# Minibinder contacts on a Fido domain-containing protein

A tryptophan, flanked in its loop by a phenylalanine and an aspartate, is the most distinctive residue of this site on a Fido domain-containing protein from Lactobacillaceae. The binder is an 80-residue design with three helices. Nothing here comes from an experiment: the structures and all effects on binding are computed predictions.

Target sequence: MNEQAEESYLQQLLVDAKKSATEKSIELMYHLMCNQIFWDGNKRTATLIANKYMIDNGIGLINIPLDYWAEWNQLIADYYYDNDMCKLKEWTYKVGIQGIDTYQRK

Starting binder: QSDFASLLRFIYSARFIKREYKEDLKNLSPSQRKYIEEMNEIYDEMMEIMAEGGGSEEYLRKIAKMFKKLDELQEKLAKQ

Each mutant is built on the best design so far, called the incumbent, and compared with it. Replacements are always in the binder.

## The central helix and its flanks

M47F with G54L is predicted to make binding stronger than in the starting design. On binder helix 2, M47 lies against target R44, while F47 also reaches L48 on the same central target helix. A flat ring plausibly suits this surface, made of a leucine and an arginine's long side chain. Binder loop position 54 merely trades a glancing contact with target Q98 for one with N63.

The pose shifts, and hydrogen bonds to target K52 and N63 are lost, so the gain cannot be assigned to the ring alone. Both replacements are carried forward.

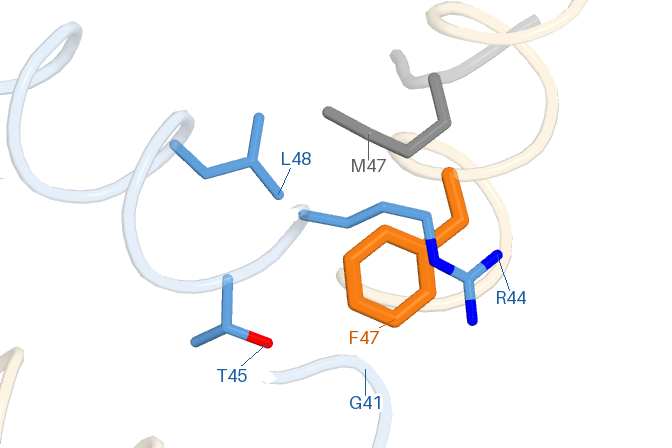
M47F beside target R44 and L48, with the old side chain gray, the new one orange and target residues blue. Each close-up shows one of several predicted models, with close polar atoms joined by dashes; a bond that most other predictions lack is treated as absent in the text.

The S56R, F67V mutant is modelled as engaging the target far less strongly than the incumbent. On binder helix 3, S56 rests against target Q98, and F67 spreads over target L48, N51, K52 and I55. The mutant cannot be placed reliably, so its contacts are unknown. Valine is probably too short to cover the ring's patch, though the arginine may also contribute.

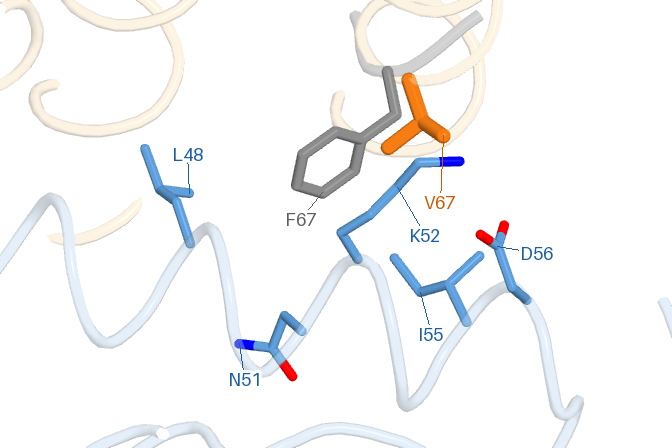
F67V laid onto the earlier design's pose, with target L48, N51, K52 and I55.

Predicted binding strength for M46L with L60Y is higher than for the incumbent. Binder position 46, on helix 2, meets target L48 with either side chain. On helix 3, Y60 keeps the leucine's contacts with target I55 and L61 and reaches Y103 in place of I100. Target N63 gains hydrogen bonds to binder S56 and the backbone of binder L54. Helix 3 and its preceding loop may therefore sit better, although neither replacement is tested alone. Both enter the incumbent.

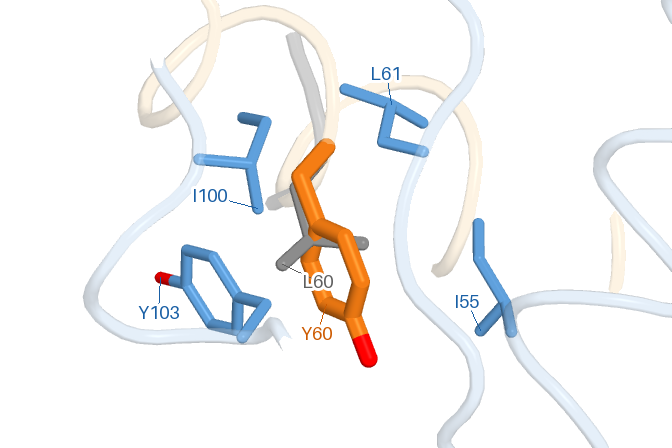
L60Y among target I55, L61, I100 and Y103.

## The face of helix 1

K18F with R19V would, on this prediction, make binding much weaker. Binder K18 grazes target W39, the loop tryptophan, along with D40 and T45, while binder R19 lies against W39. No dependable pose emerges for the mutant. Exchanging a flexible, positive lysine for a rigid ring beside an acidic loop is one possible cause, but the valine's share is unknown.

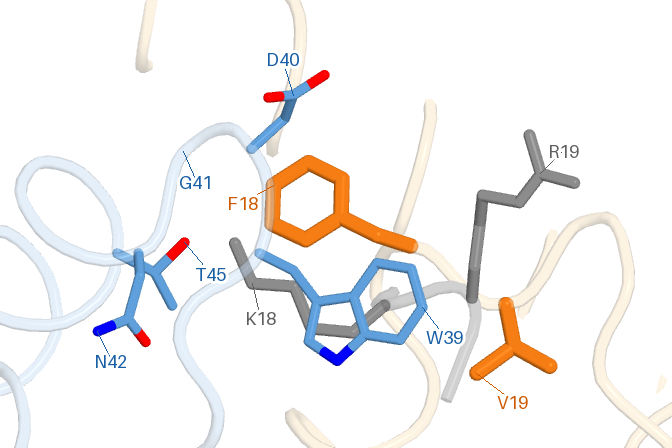
K18F and R19V laid onto the earlier design's pose, near target W39, D40 and T45.

The L8Y mutant is expected to engage the target less strongly than the incumbent. Binder L8 touches target E7, and the tyrosine adds target L10. Neighbouring binder residues gain packing too, but the backbone of binder L54 loses its hydrogen bond to target N63. The local contacts do not explain the decline; the larger ring may nudge the binder at a cost elsewhere.

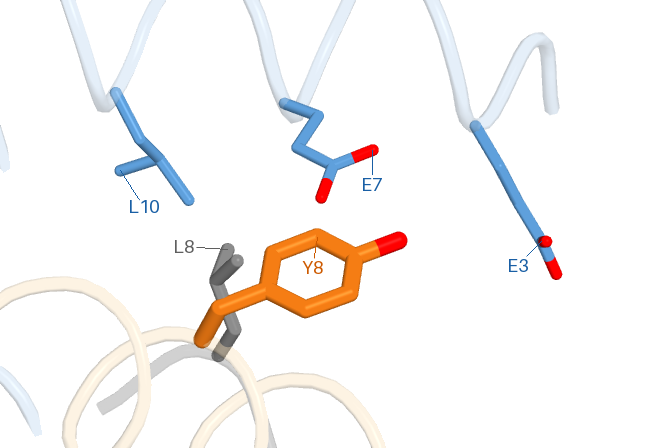
L8Y beside target E3, E7 and L10.

## Helix 3 and the loop before it

Computed binding strength for E20W with Y60W is far lower than for the incumbent. Binder position 20, on helix 1, has no consistent target contact in either form. Binder W60 retains target I55 and L61, gives up Y103, and extends over G60, Q98, G99 and I100. Meanwhile binder I11 leaves target L32, and binder M50 leaves target R44 and T47. Accommodating the indole may unsettle packing elsewhere, though an effect of E20W cannot be excluded.

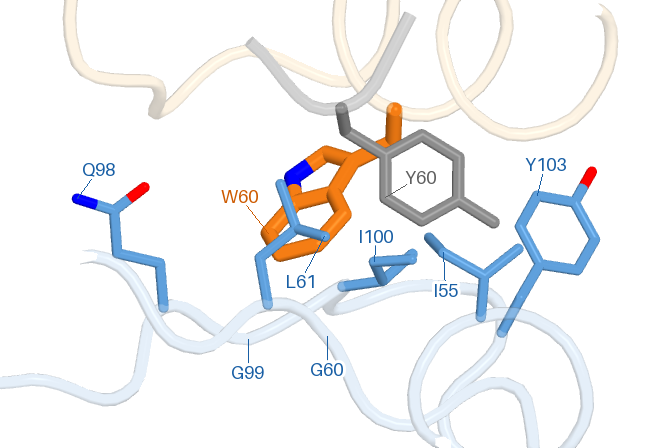
Y60W with target I55, L61, Q98, I100 and Y103.

G53Y with F67V is predicted to weaken binding greatly. Binder G53, in the loop, only brushes target L66, whereas binder F67 covers target L48, N51, K52 and I55. The mutant's placement is too uncertain to read contacts from. Both mutants containing F67V behave this way, which casts suspicion on losing the ring, but each carries another replacement that could be harmful.

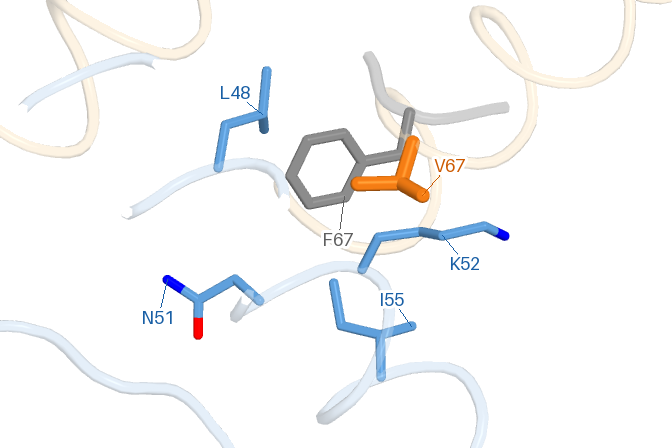
F67V with target L48, N51, K52 and I55.

## Helix 1 near the tryptophan loop

The A14R, R15F mutant engages the target less strongly than the incumbent in the prediction. Binder A14 sits just within reach of target T45 and I49, and an arginine there finds no steady partner. Binder R15 touches target M1 and forms a salt bridge with E3; phenylalanine exchanges these for contact with target F38. The hydrogen bond between binder L54 and target N63 also goes. The new aromatic contact apparently does not make up for the losses.

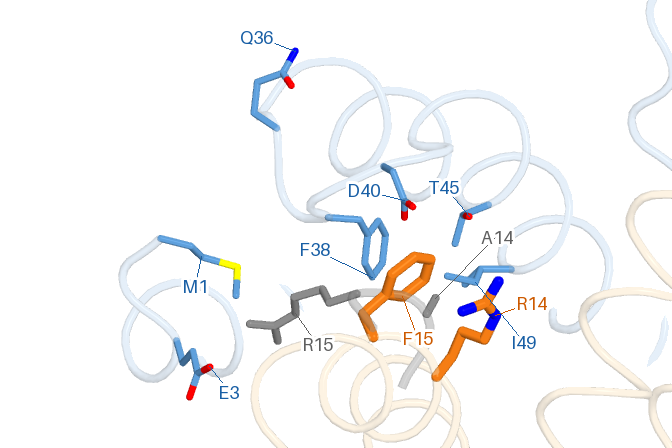
R15F and A14R with target M1, E3, F38, T45 and I49.

For A14L with A51V, modelled binding strength falls far below the incumbent's. Binder L14 fills out the alanine's faint contacts, lying against target T45, L48 and I49. On binder helix 2, position 51 goes from skimming target L66 to skimming W69. However, binder I11 loses target L32, binder M50 loses target R44, and binder S56 loses its hydrogen bond to target N63. Extra bulk at either alanine may prop the surfaces apart.

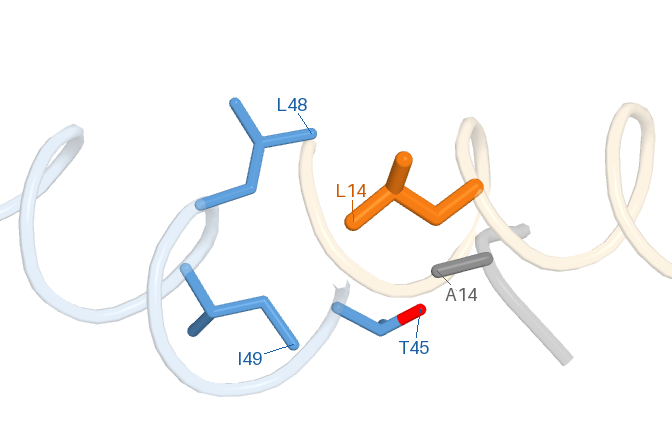
A14L against target T45, L48 and I49.

R19G alone is predicted to make binding stronger. Binder R19 leans on target W39, which glycine hardly reaches. In the mutant, neighbouring binder K18 gains a backbone-to-backbone hydrogen bond with target W39 and a salt bridge with target D40. Glycine usually destabilizes a helix, but removing the long side chain here seems to let the main chain approach the target loop. Farther off, binder L7 gains target L14, while binder Y43 loses target L48. R19G is carried forward.

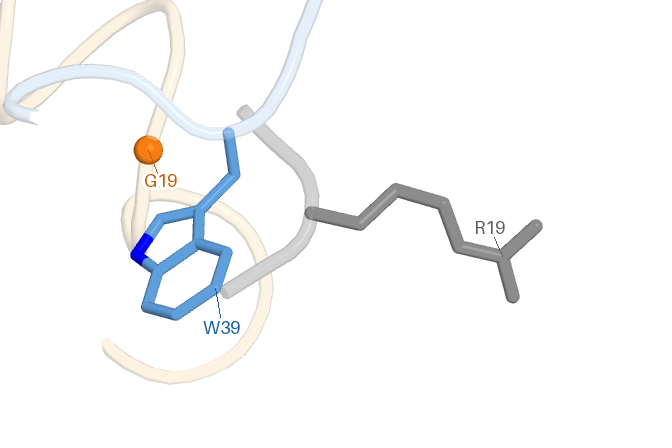
R19G beside target W39, with the old binder laid onto the new pose.

## The nonpolar core and the connecting loop

The F10S, F47L mutant is computed to engage the target far less strongly than the incumbent. On helix 1, binder F10 lies on target I49 and K52, and serine retains only K52. Binder F47 spans target G41, R44 and L48, and leucine retains only R44. Binder K18 also loses its backbone hydrogen bonds and salt bridge to the tryptophan loop. Smaller side chains probably leave the central helix poorly covered, though the two effects cannot be separated.

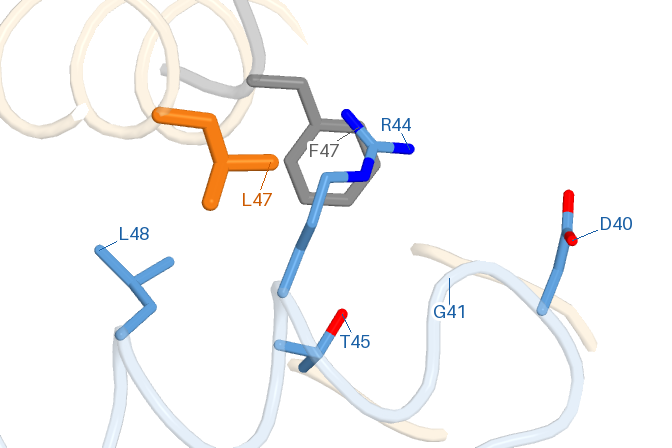
F47L with target G41, R44 and L48.

Expected binding strength for D3E with Y60G is much lower than for the incumbent. At the start of helix 1, binder D3 scarcely meets target N57, whereas the longer glutamate hydrogen-bonds to it and touches target Y53. Glycine at binder position 60 keeps only a trace of the tyrosine's packing against target I55 and L61, and binder K18 again loses its bonds to the loop. Uncovering that nonpolar patch seems the likelier cause.

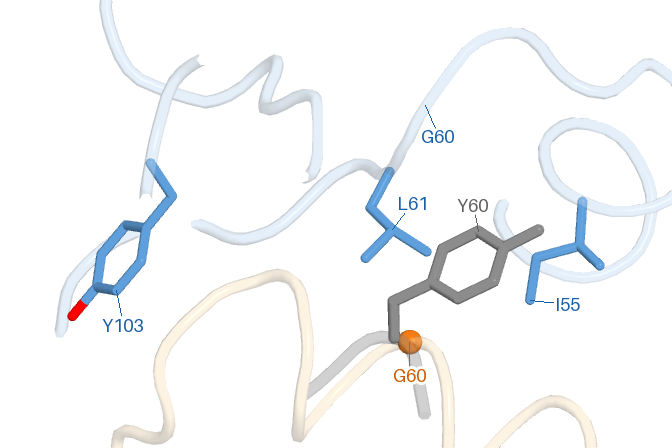
Y60G with target I55, L61 and Y103.

On this prediction, G53Q by itself would make binding far weaker. Where the binder's glycine just brushes target L66, glutamine rests on it and hydrogen-bonds to its backbone. Yet binder I11 comes off target L32, and binder K18 loses its backbone bonds to target W39 and D40. Glycine can adopt backbone angles that other residues find costly, so the connecting loop may need it to hold the helices in register.

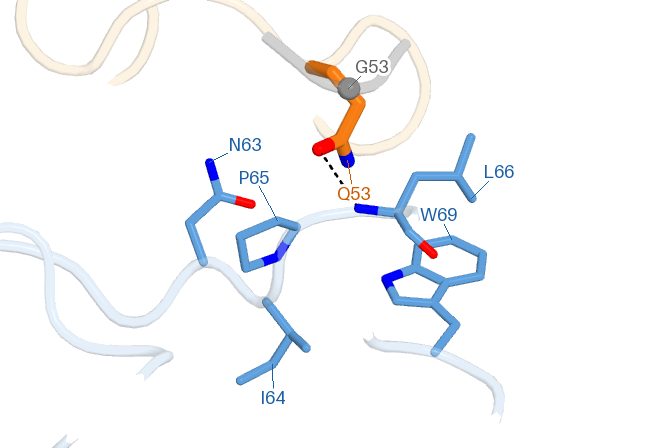
G53Q near target N63, P65, L66 and W69.

The I11V, M50Q mutant is predicted to hold the target far less strongly than the incumbent does. Shortening binder I11 preserves contact with target I49 but forfeits L32. On helix 2, binder M50 lies across target R44, T47 and L48, all of which glutamine only skims. The backbone bonds from binder K18 to the loop disappear as well. A polar amide is plausibly a poor substitute for methionine on this surface, but this mutant does not isolate it.

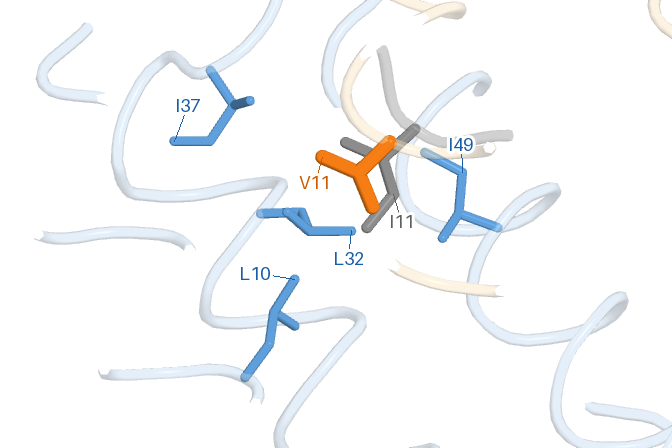
I11V among target L10, L32, I37 and I49.

With L46A and G53R, predicted binding strength is again far below the incumbent's. Alanine at binder position 46 still reaches target L48, and the loop arginine makes fuller contact with target L66 than glycine does. Binder K18 nevertheless loses its backbone bond to target W39 and its salt bridge to D40, and binder F47 leaves target G41. This fits the apparent need for glycine seen with G53Q, although the smaller alanine could add to the damage.

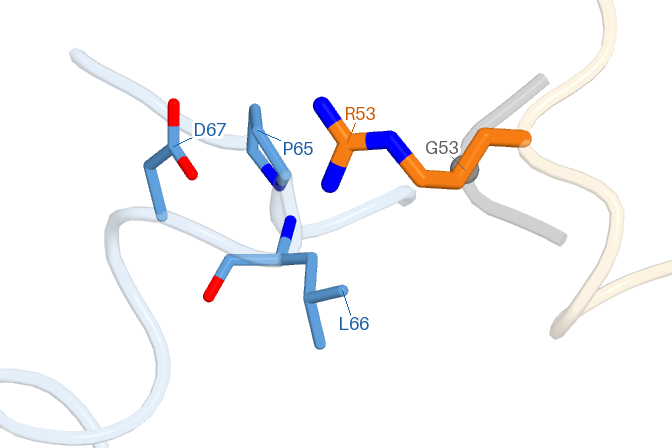
G53R beside target P65, L66 and D67.

## Helix 1 along the target's N-terminus

F4T with A14V is expected to make binding weaker. Binder F4 covers target E7, L10, Q11 and L14, of which threonine keeps just L10 and Q11. Valine at binder position 14 meets target F38 and I49, as alanine does. The binder shifts its pose, and its K18 loses the backbone bonds to target W39 and D40. Either the missing ring or the branched valine could be responsible.

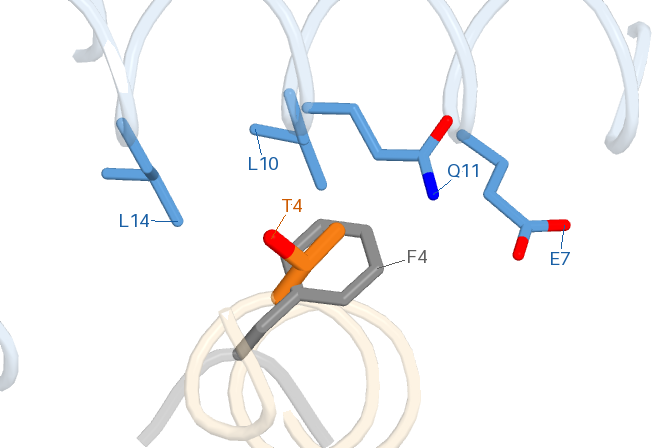
F4T against target E7, L10, Q11 and L14.

The I11V, R15Y mutant is modelled as engaging the target about as strongly as the incumbent. Binder I11 sits against target L32 and I49, while valine makes only light contact with these and with target L10 and F38. Tyrosine at binder position 15 keeps the arginine's partners, target M1, I37 and F38. Unless tyrosine is offsetting a loss, I11V appears tolerable, which points toward M50Q as the main problem in the earlier pairing. The incumbent stays.

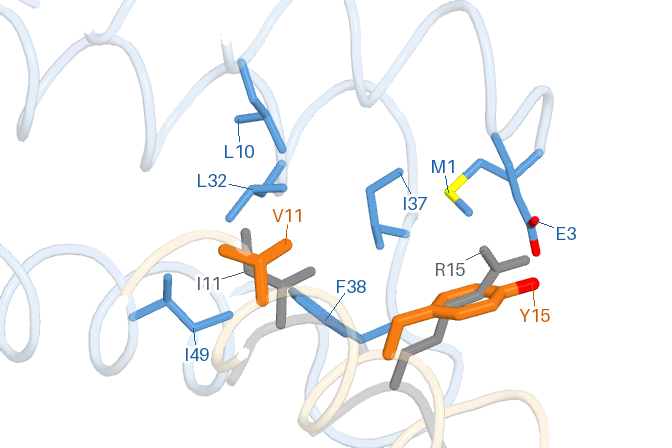
R15Y and I11V with target M1, L32, I37, F38 and I49.

## The whole interface

The best design overall carries R19G, M46L, M47F, G54L and L60Y. It is predicted to bind far more strongly than the starting design, and its interface is modelled with confidence.

Final binder: QSDFASLLRFIYSARFIKGEYKEDLKNLSPSQRKYIEEMNEIYDELFEIMAEGLGSEEYYRKIAKMFKKLDELQEKLAKQ

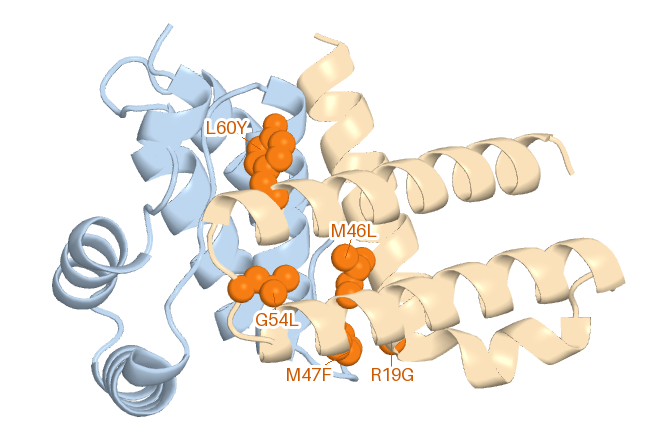
The final complex, with the target pale blue, the binder pale orange and side chains that differ from the start as orange spheres.

The predictions favor broad nonpolar cover of the target helix running from R44 to I55, supplied by aromatic rings at binder positions 10, 47 and 67, methionine at 50 and leucine at 46. Beside this core, binder Y60 covers target I55 and L61; mutants with tryptophan or glycine there fare much worse. On helix 1, binder F4 covers the target's N-terminal helix. Most of these preferences come from paired replacements, so they remain inferences for any one position.

The favored polar contacts join binder K18 to target W39 and D40, and binder S56 and the L54 backbone to target N63. Binder D71 also pairs with target K52, though no mutant tests it. Single replacements support glycine at binder positions 19 and 53, and leucine over tyrosine at 8. Binder position 14 seems best left as alanine, while 11 and 15 accept valine and tyrosine together.

The predictions argue against shrinking the core rings, making the core polar, or adding bulk at binder positions 14 and 53. They favor local packing that also preserves the bonds to the tryptophan loop and target N63.